Interviewer: The target is a DUF5658 domain-containing protein from a Patescibacteria bacterium, possibly just one domain: MRRSLLFLAVCSALDELVTFRNLSVGGVEFNPRVDWLISVNPLLYPLFDAAIIAVAWRMDRFLTDRQVETWIIWTASGLVRLLCFTFSLFY

The starting minibinder is: SLAKHMRSLAKIPDLMPKAIAVKMENGEEPEGQKEIARLIKQIFSTIRNAIKDVAKGDKEIEEGLLTITAELISPAINYVKFLEANN

Predicted structure:
Amino acid sequence: MRRSLLFLAVCSALDELVTFRNLSVGGVEFNPRVDWLISVNPLLYPLFDAAIIAVAWRMDRFLTDRQVETWIIWTASGLVRLLCFTFSLFY
Amino acid sequence: SLAKHMRSLAKIPDLMPKAIAVKMENGEEPEGQKEIARLIKQIFSTIRNAIKDVAKGDKEIEEGLLTITAELISPAINYVKFLEANN
Repeated sequence: MRRSLLFLAVCSALDELVTFRNLSVGGVEFNPRVDWLISVNPLLYPLFDAAIIAVAWRMDRFLTDRQVETWIIWTASGLVRLLCFTFSLFY
Repeated sequence: SLAKHMRSLAKIPDLMPKAIAVKMENGEEPEGQKEIARLIKQIFSTIRNAIKDVAKGDKEIEEGLLTITAELISPAINYVKFLEANN
């Protein structure tokens, strides 16, 4: 797995963990889709993220055959998830 | 642990549409939330431009990458839209 995809996966996991932490202390989930997934089954949120990351990994391997550089796309997406994590943790 | 999370979810009060930080009890609208939303929107624009740059001329690759990245950052997209709609 490419290092940029691993970074994205780690940032996504952090965002998931802080979401469950905030809910356990009476906080709220800001994202209506995430809130719906958790209300149906708390495991659906991690499974949804894992499925999307798996699709991204397959796309990355496909694009590697075409010699397309994808690292900036995955890194920037990971930064978005990291910002969500940081905001949810501190604010 | 799962049962604890489900009980916590059931105890969540009727929620305001606006973003509320876990540690803010008075419901104040902090300036930091708007700055974070603005930064996320800027990064969205950067991602879109990067996708167009790497997929140049191939609409199938462009649309595939746009779809995948939109779903990868979907938690942040809906968060930004939620803040703007309620601010």

Where do they meet?

Designer: Mainly along binder helices 2 and 3, which cover a hydrophobic target surface including W74, V80, L83 and F87, with polar contacts at N31 and R33. Every structure and outcome here is a prediction, with no binding measurements behind it.

Interviewer: Each mutant is compared with the baseline, the best design so far. What do Q33→G and S74→E do?

Designer: Predicted binding is much stronger, making this the baseline. In helix 3, E74 keeps serine's backbone hydrogen bond to target N31, adds another hydrogen bond there and lies against target R33, whose charge suits a glutamate. Glycine gives up helix 2's Q33 contact with target F87. The pose also shifts, so neither replacement earns sole credit.

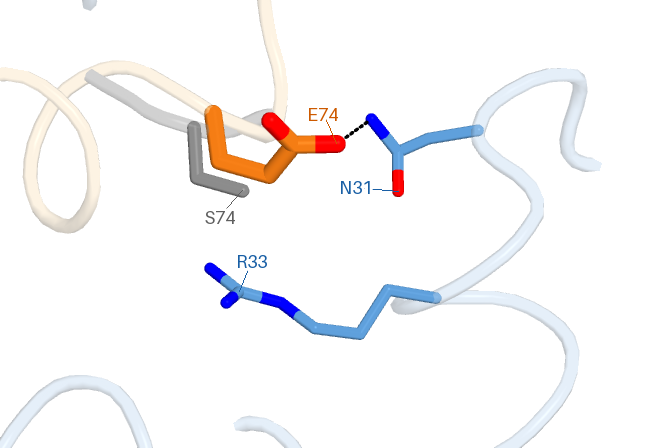
S74→E beside target N31 and R33, with the old side chain gray, the new one orange and target residues blue. Each close-up shows one of several predicted models, with close polar atoms joined by dashes; the description keeps to bonds found in a majority of the models.

Interviewer: How about R7→L with K18→I, in helix 1?

Designer: That mutant badly underperforms in silico, with no reliable pose. Neither original residue holds a steady target contact, so the contacts offer no explanation.

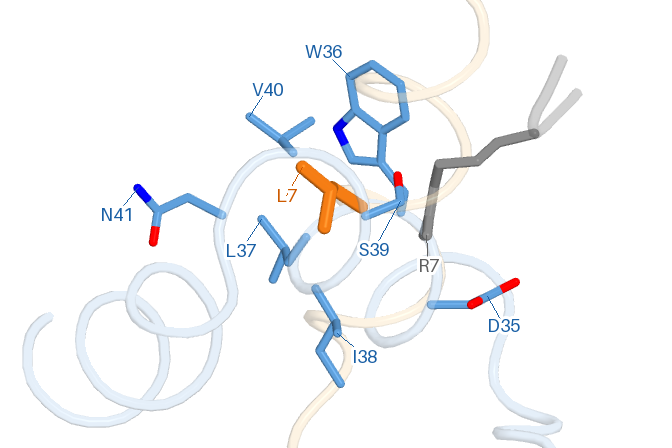
R7→L overlaid on the earlier pose, with target residues D35 to N41.

Interviewer: And R7→K with E31→K?

Designer: The modelled interaction gets weaker. The pose moves, yet neither position steadily touches the target before or after. Reversing the charge at 31 in helix 2 might matter indirectly.

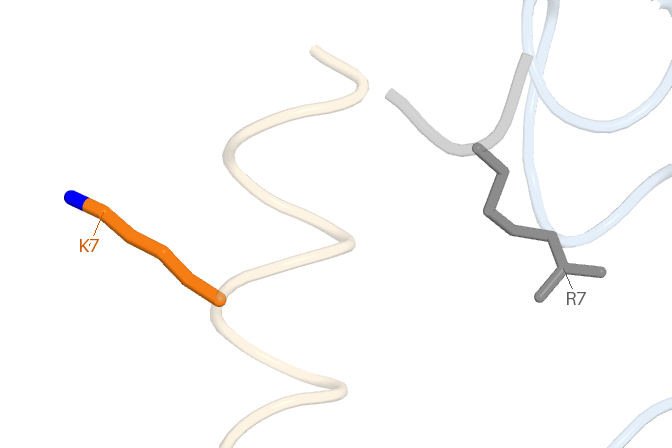
R7→K, with no target residue close enough to draw.

Interviewer: What about E31→Q and Y79→F?

Designer: The calculation disfavors them. Q31 stays off the target, while F79 in helix 3 keeps target F87 and adds C84. Binder F82 reaches target F30, but in the shifted pose binder E71 loses its backbone hydrogen bond to target R33, perhaps offsetting the extra packing.

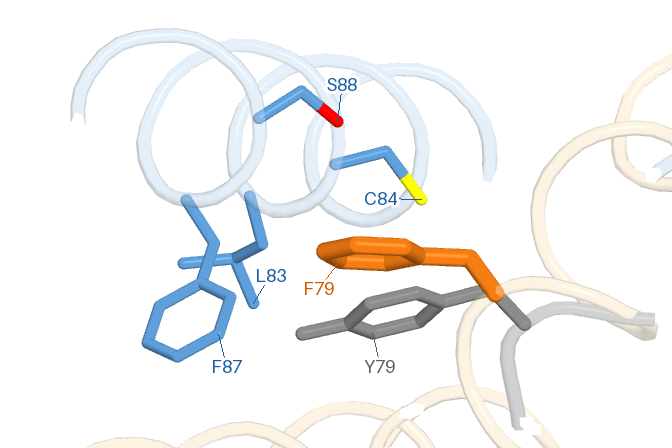
Y79→F near target L83, C84, F87 and S88.

Interviewer: Suppose we take E31→D with E74→L?

Designer: Predicted binding is far weaker, and no dependable pose emerges. Leucine cannot reproduce glutamate's side-chain hydrogen bonding with target N31 or complement R33. That is a plausible cause, though the noncontacting position 31 changes too.

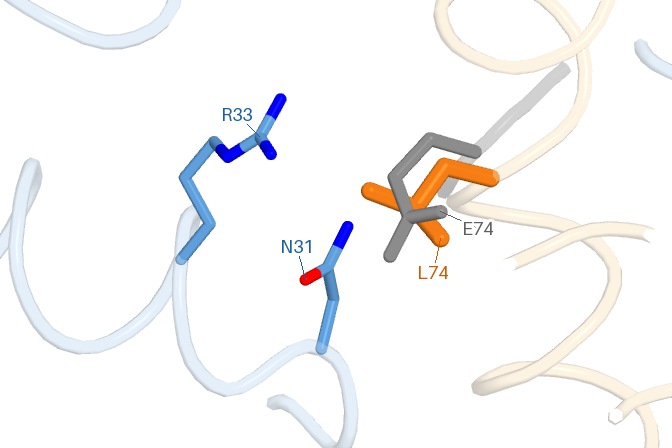
E74→L beside target N31 and R33.

Interviewer: What happens with E28→R and G33→N?

Designer: This mutant outperforms in silico and becomes the baseline. Loop position 28, previously without steady contact, now hydrogen-bonds to target Y91 and rests against it, as arginine's long, polar-tipped chain allows. N33 makes no steady contact. The pose shifts, costing binder E74 its backbone bond to target N31, but the new anchor may compensate.

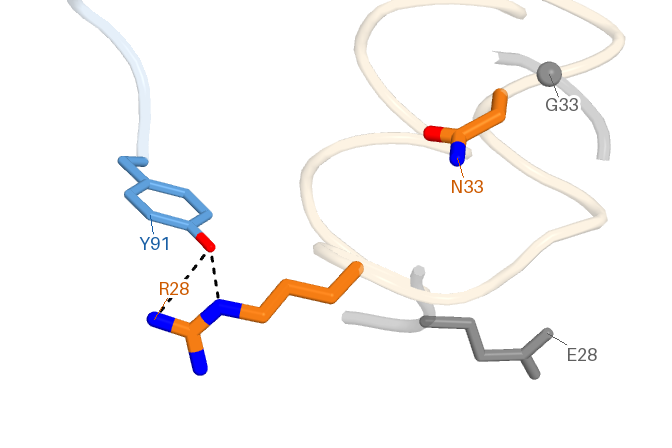
E28→R and G33→N with target Y91.

Interviewer: And I43→V with A50→I, in helix 2?

Designer: Predicted binding is essentially unchanged, so the baseline stays. The smaller V43 keeps target L79 and V80 but loses A76; the larger I50 adds target I73 to its contact with I72. Gains and losses, here and elsewhere, seem to cancel.

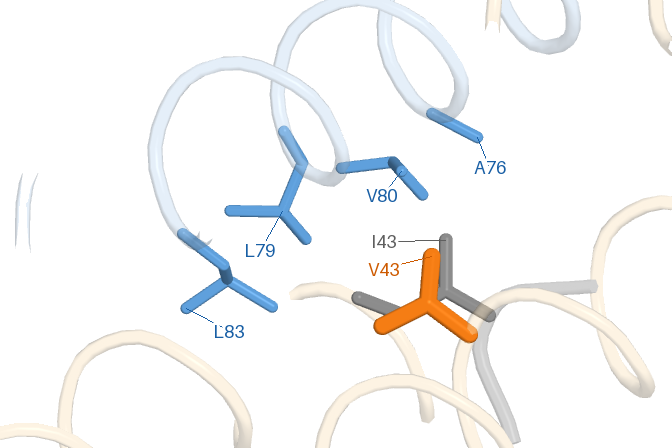
I43→V among target A76, L79, V80 and L83.

Interviewer: How do I12→K and I73→V fare?

Designer: They are predicted to bind more weakly. Position 12 in helix 1 loses target L79, a greasy partner ill-suited to lysine. V73 in helix 3 still meets target S77 and V80. However, the pose shifts, and the baseline's salt bridge between binder E74 and target R33 disappears.

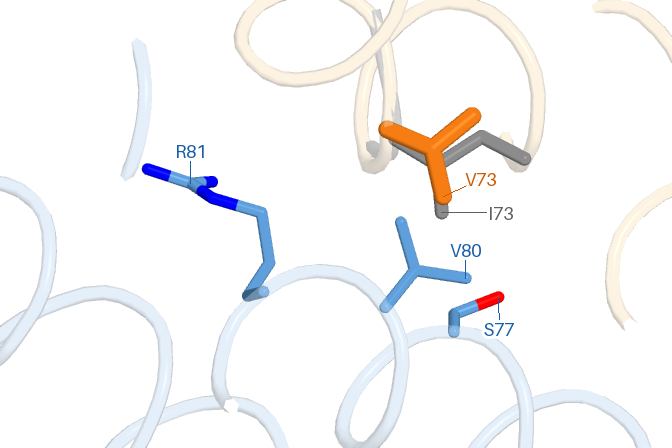
I73→V beside target S77, V80 and R81.

Interviewer: What of I36→L, E71→R, E74→Q and Y79→N together?

Designer: This mutant is disfavored by the calculation. L36 and N79 still touch target F87, and R71 keeps target I52. But both salt bridges to target R33 vanish, and Q74 has no steady contact. Replacing two acids with a positive and a neutral residue beside an arginine is the likeliest problem.

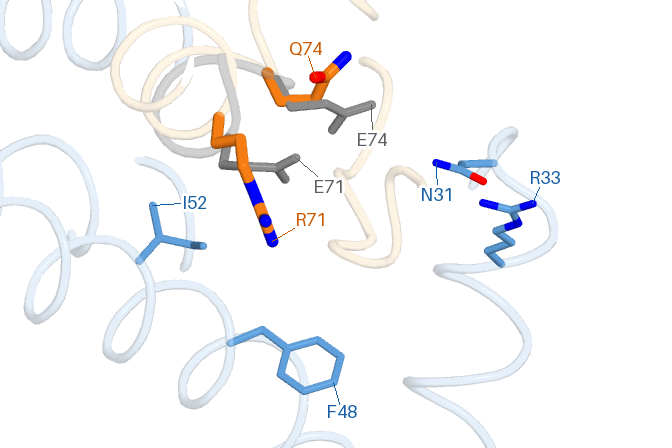
E71→R and E74→Q near target N31, R33, F48 and I52.

Interviewer: And L2→A with I73→R?

Designer: The modelled interaction gets much weaker, with no trustworthy pose. In the baseline, L2 in helix 1 touches target I72, and binder I73 nestles against target S77 and V80. Alanine offers less surface, while arginine probably forces a charge into a tightly packed spot.

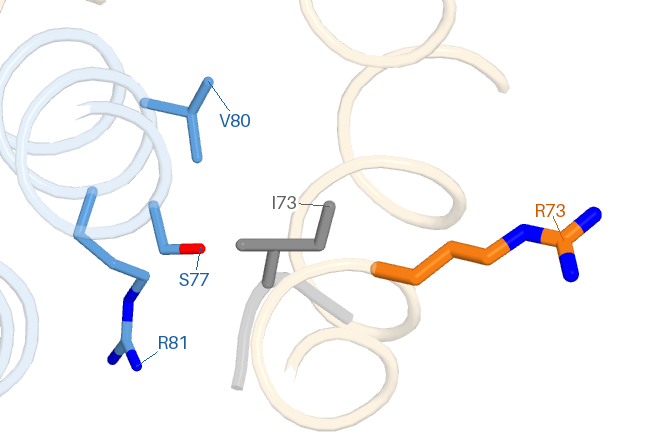
I73→R overlaid on the earlier pose, near target S77, V80 and R81.

Interviewer: What do I12→L and R28→E give?

Designer: Much weaker predicted binding. L12 loses target L79 despite remaining hydrophobic, and E28 loses both the hydrogen bond and the packing with target Y91. Two separate footholds go together, so their costs cannot be told apart.

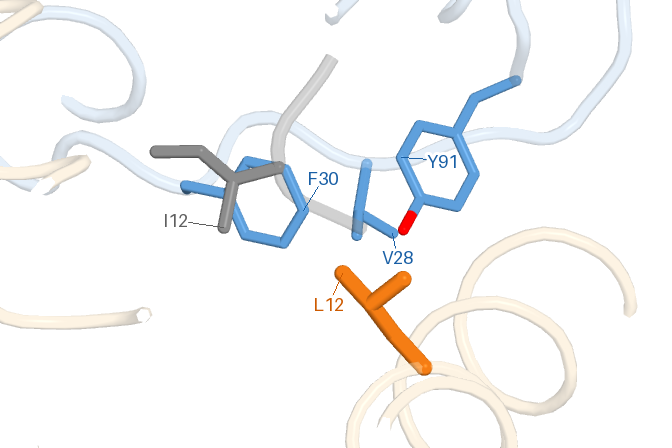
I12→L, with target V28, F30 and Y91 drawn.

Interviewer: How about I68→F and E74→D?

Designer: The calculation strongly disfavors the pair and finds no convincing pose. I68 in helix 3 fits against target V55, A56 and M59, where a ring may be too bulky. Aspartate keeps the charge at 74 but may be too short to engage target N31 and R33.

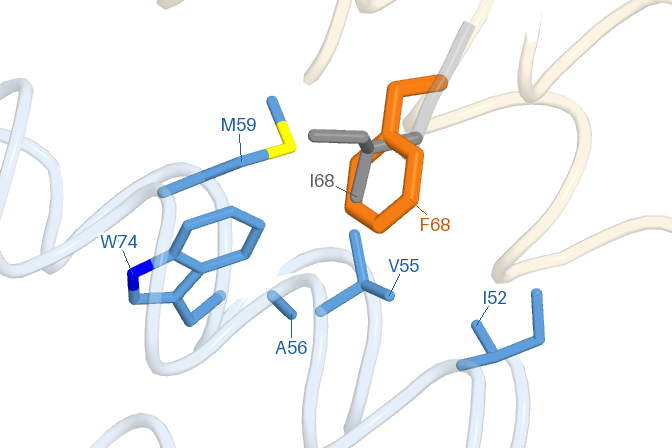
I68→F among target I52, V55, A56, M59 and W74.

Interviewer: And H5→N with E74→P?

Designer: That underperforms in silico. N5 in helix 1 retains histidine's contact with target I72, but P74 only grazes target N31 and R33. Losing the hydrogen bond and salt bridge probably outweighs new packing along helix 1.

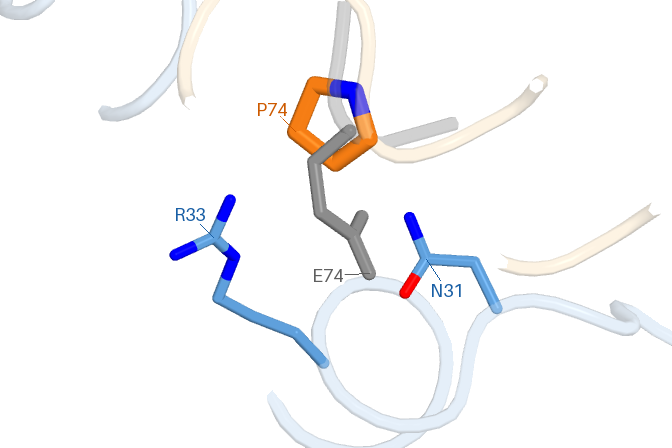
E74→P beside target N31 and R33.

Interviewer: What about K23→L, R38→S, L72→I and Y79→F?

Designer: This mutant is predicted to bind more tightly and takes over as baseline. L23 in helix 1 and F79 each keep target F87 and add Y91, putting nonpolar side chains against aromatic rings. Binder I72 in helix 3 loses target I52 and I53 but retains L8, W74 and the backbone bond to R81. Position 38 stays off the target. Y79→F also appears in an earlier, disfavored mutant, so its value may depend on context.

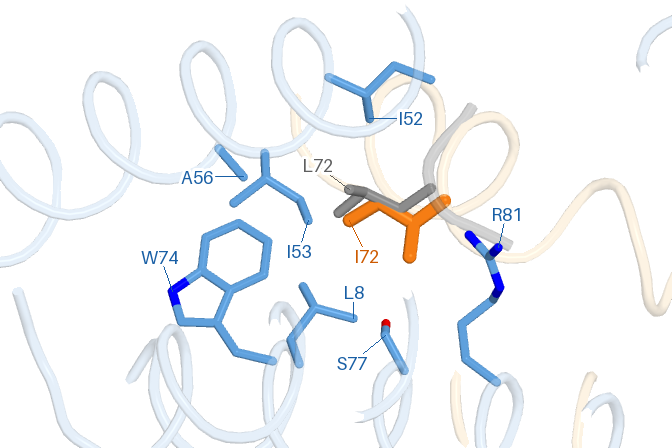
L72→I among target L8, I52, I53, A56, W74, S77 and R81.

Interviewer: And L2→I, E71→Q, E74→V and P75→H?

Designer: The modelled interaction weakens. I2 loses leucine's contact with target W71. H75 trades target R81 for C84 and a hydrogen bond to E29. Q71 still hydrogen-bonds to target R33, but V74 only brushes N31, and both salt bridges are gone. The new bond apparently cannot make up for these losses.

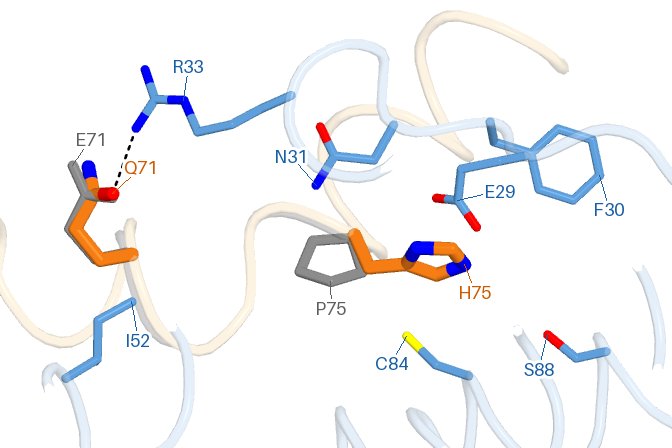
P75→H and E71→Q near target E29, N31, R33, I52 and C84.

Interviewer: What comes of I40→F with F82→Y?

Designer: The calculation favors them, and both are kept. F40 in helix 2 holds target L83 and also reaches F87, plausibly thanks to its larger ring. Y82 in helix 3 touches target F30 and Y91 just as phenylalanine does, so the contacts show no clear role for its hydroxyl.

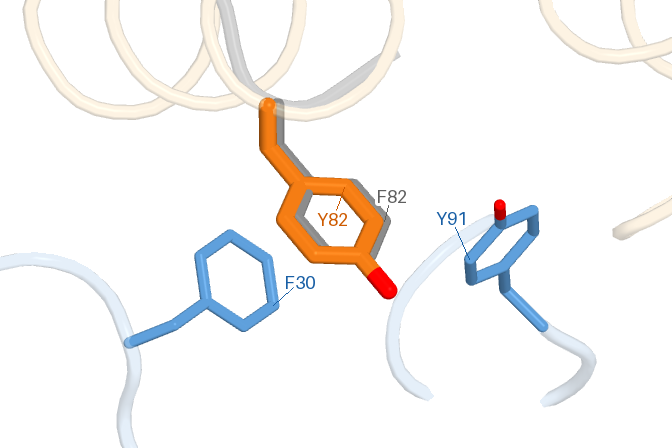
F82→Y beside target F30 and Y91.

Interviewer: Which design is best overall?

Designer: That last mutant, which far outperforms the start in silico and has a confidently modelled interface. It carries K23→L, E28→R, Q33→N, R38→S, I40→F, L72→I, S74→E, Y79→F and F82→Y: SLAKHMRSLAKIPDLMPKAIAVLMENGREPEGNKEIASLFKQIFSTIRNAIKDVAKGDKEIEEGLLTITAEIIEPAINFVKYLEANN

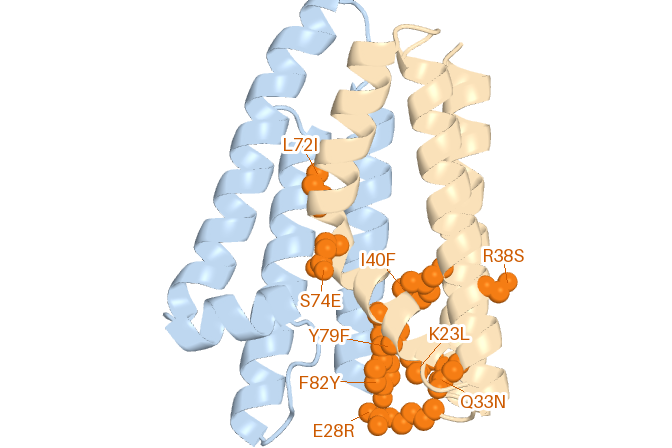
The final complex, with the target pale blue, the binder pale orange and side chains that differ from the start as orange spheres.

Interviewer: So what does this target want from a binder?

Designer: The predictions favor glutamates at binder positions 71 and 74, both pairing with target R33 and the latter hydrogen-bonding to N31. They favor aliphatic side chains at 68, 72 and 73 against the target's helices, and isoleucine at 12 against target L79. Around target F30, F87 and Y91, they favor leucine at 23, aromatic rings at 40, 79 and 82, and arginine at 28.

They disfavor mutants that remove or shorten those glutamates, put charge at 12 or 73, enlarge 68 or give up R28. Even changes away from the interface can accompany weaker predicted binding. Since replacements always come in groups, each single-position preference remains an inference.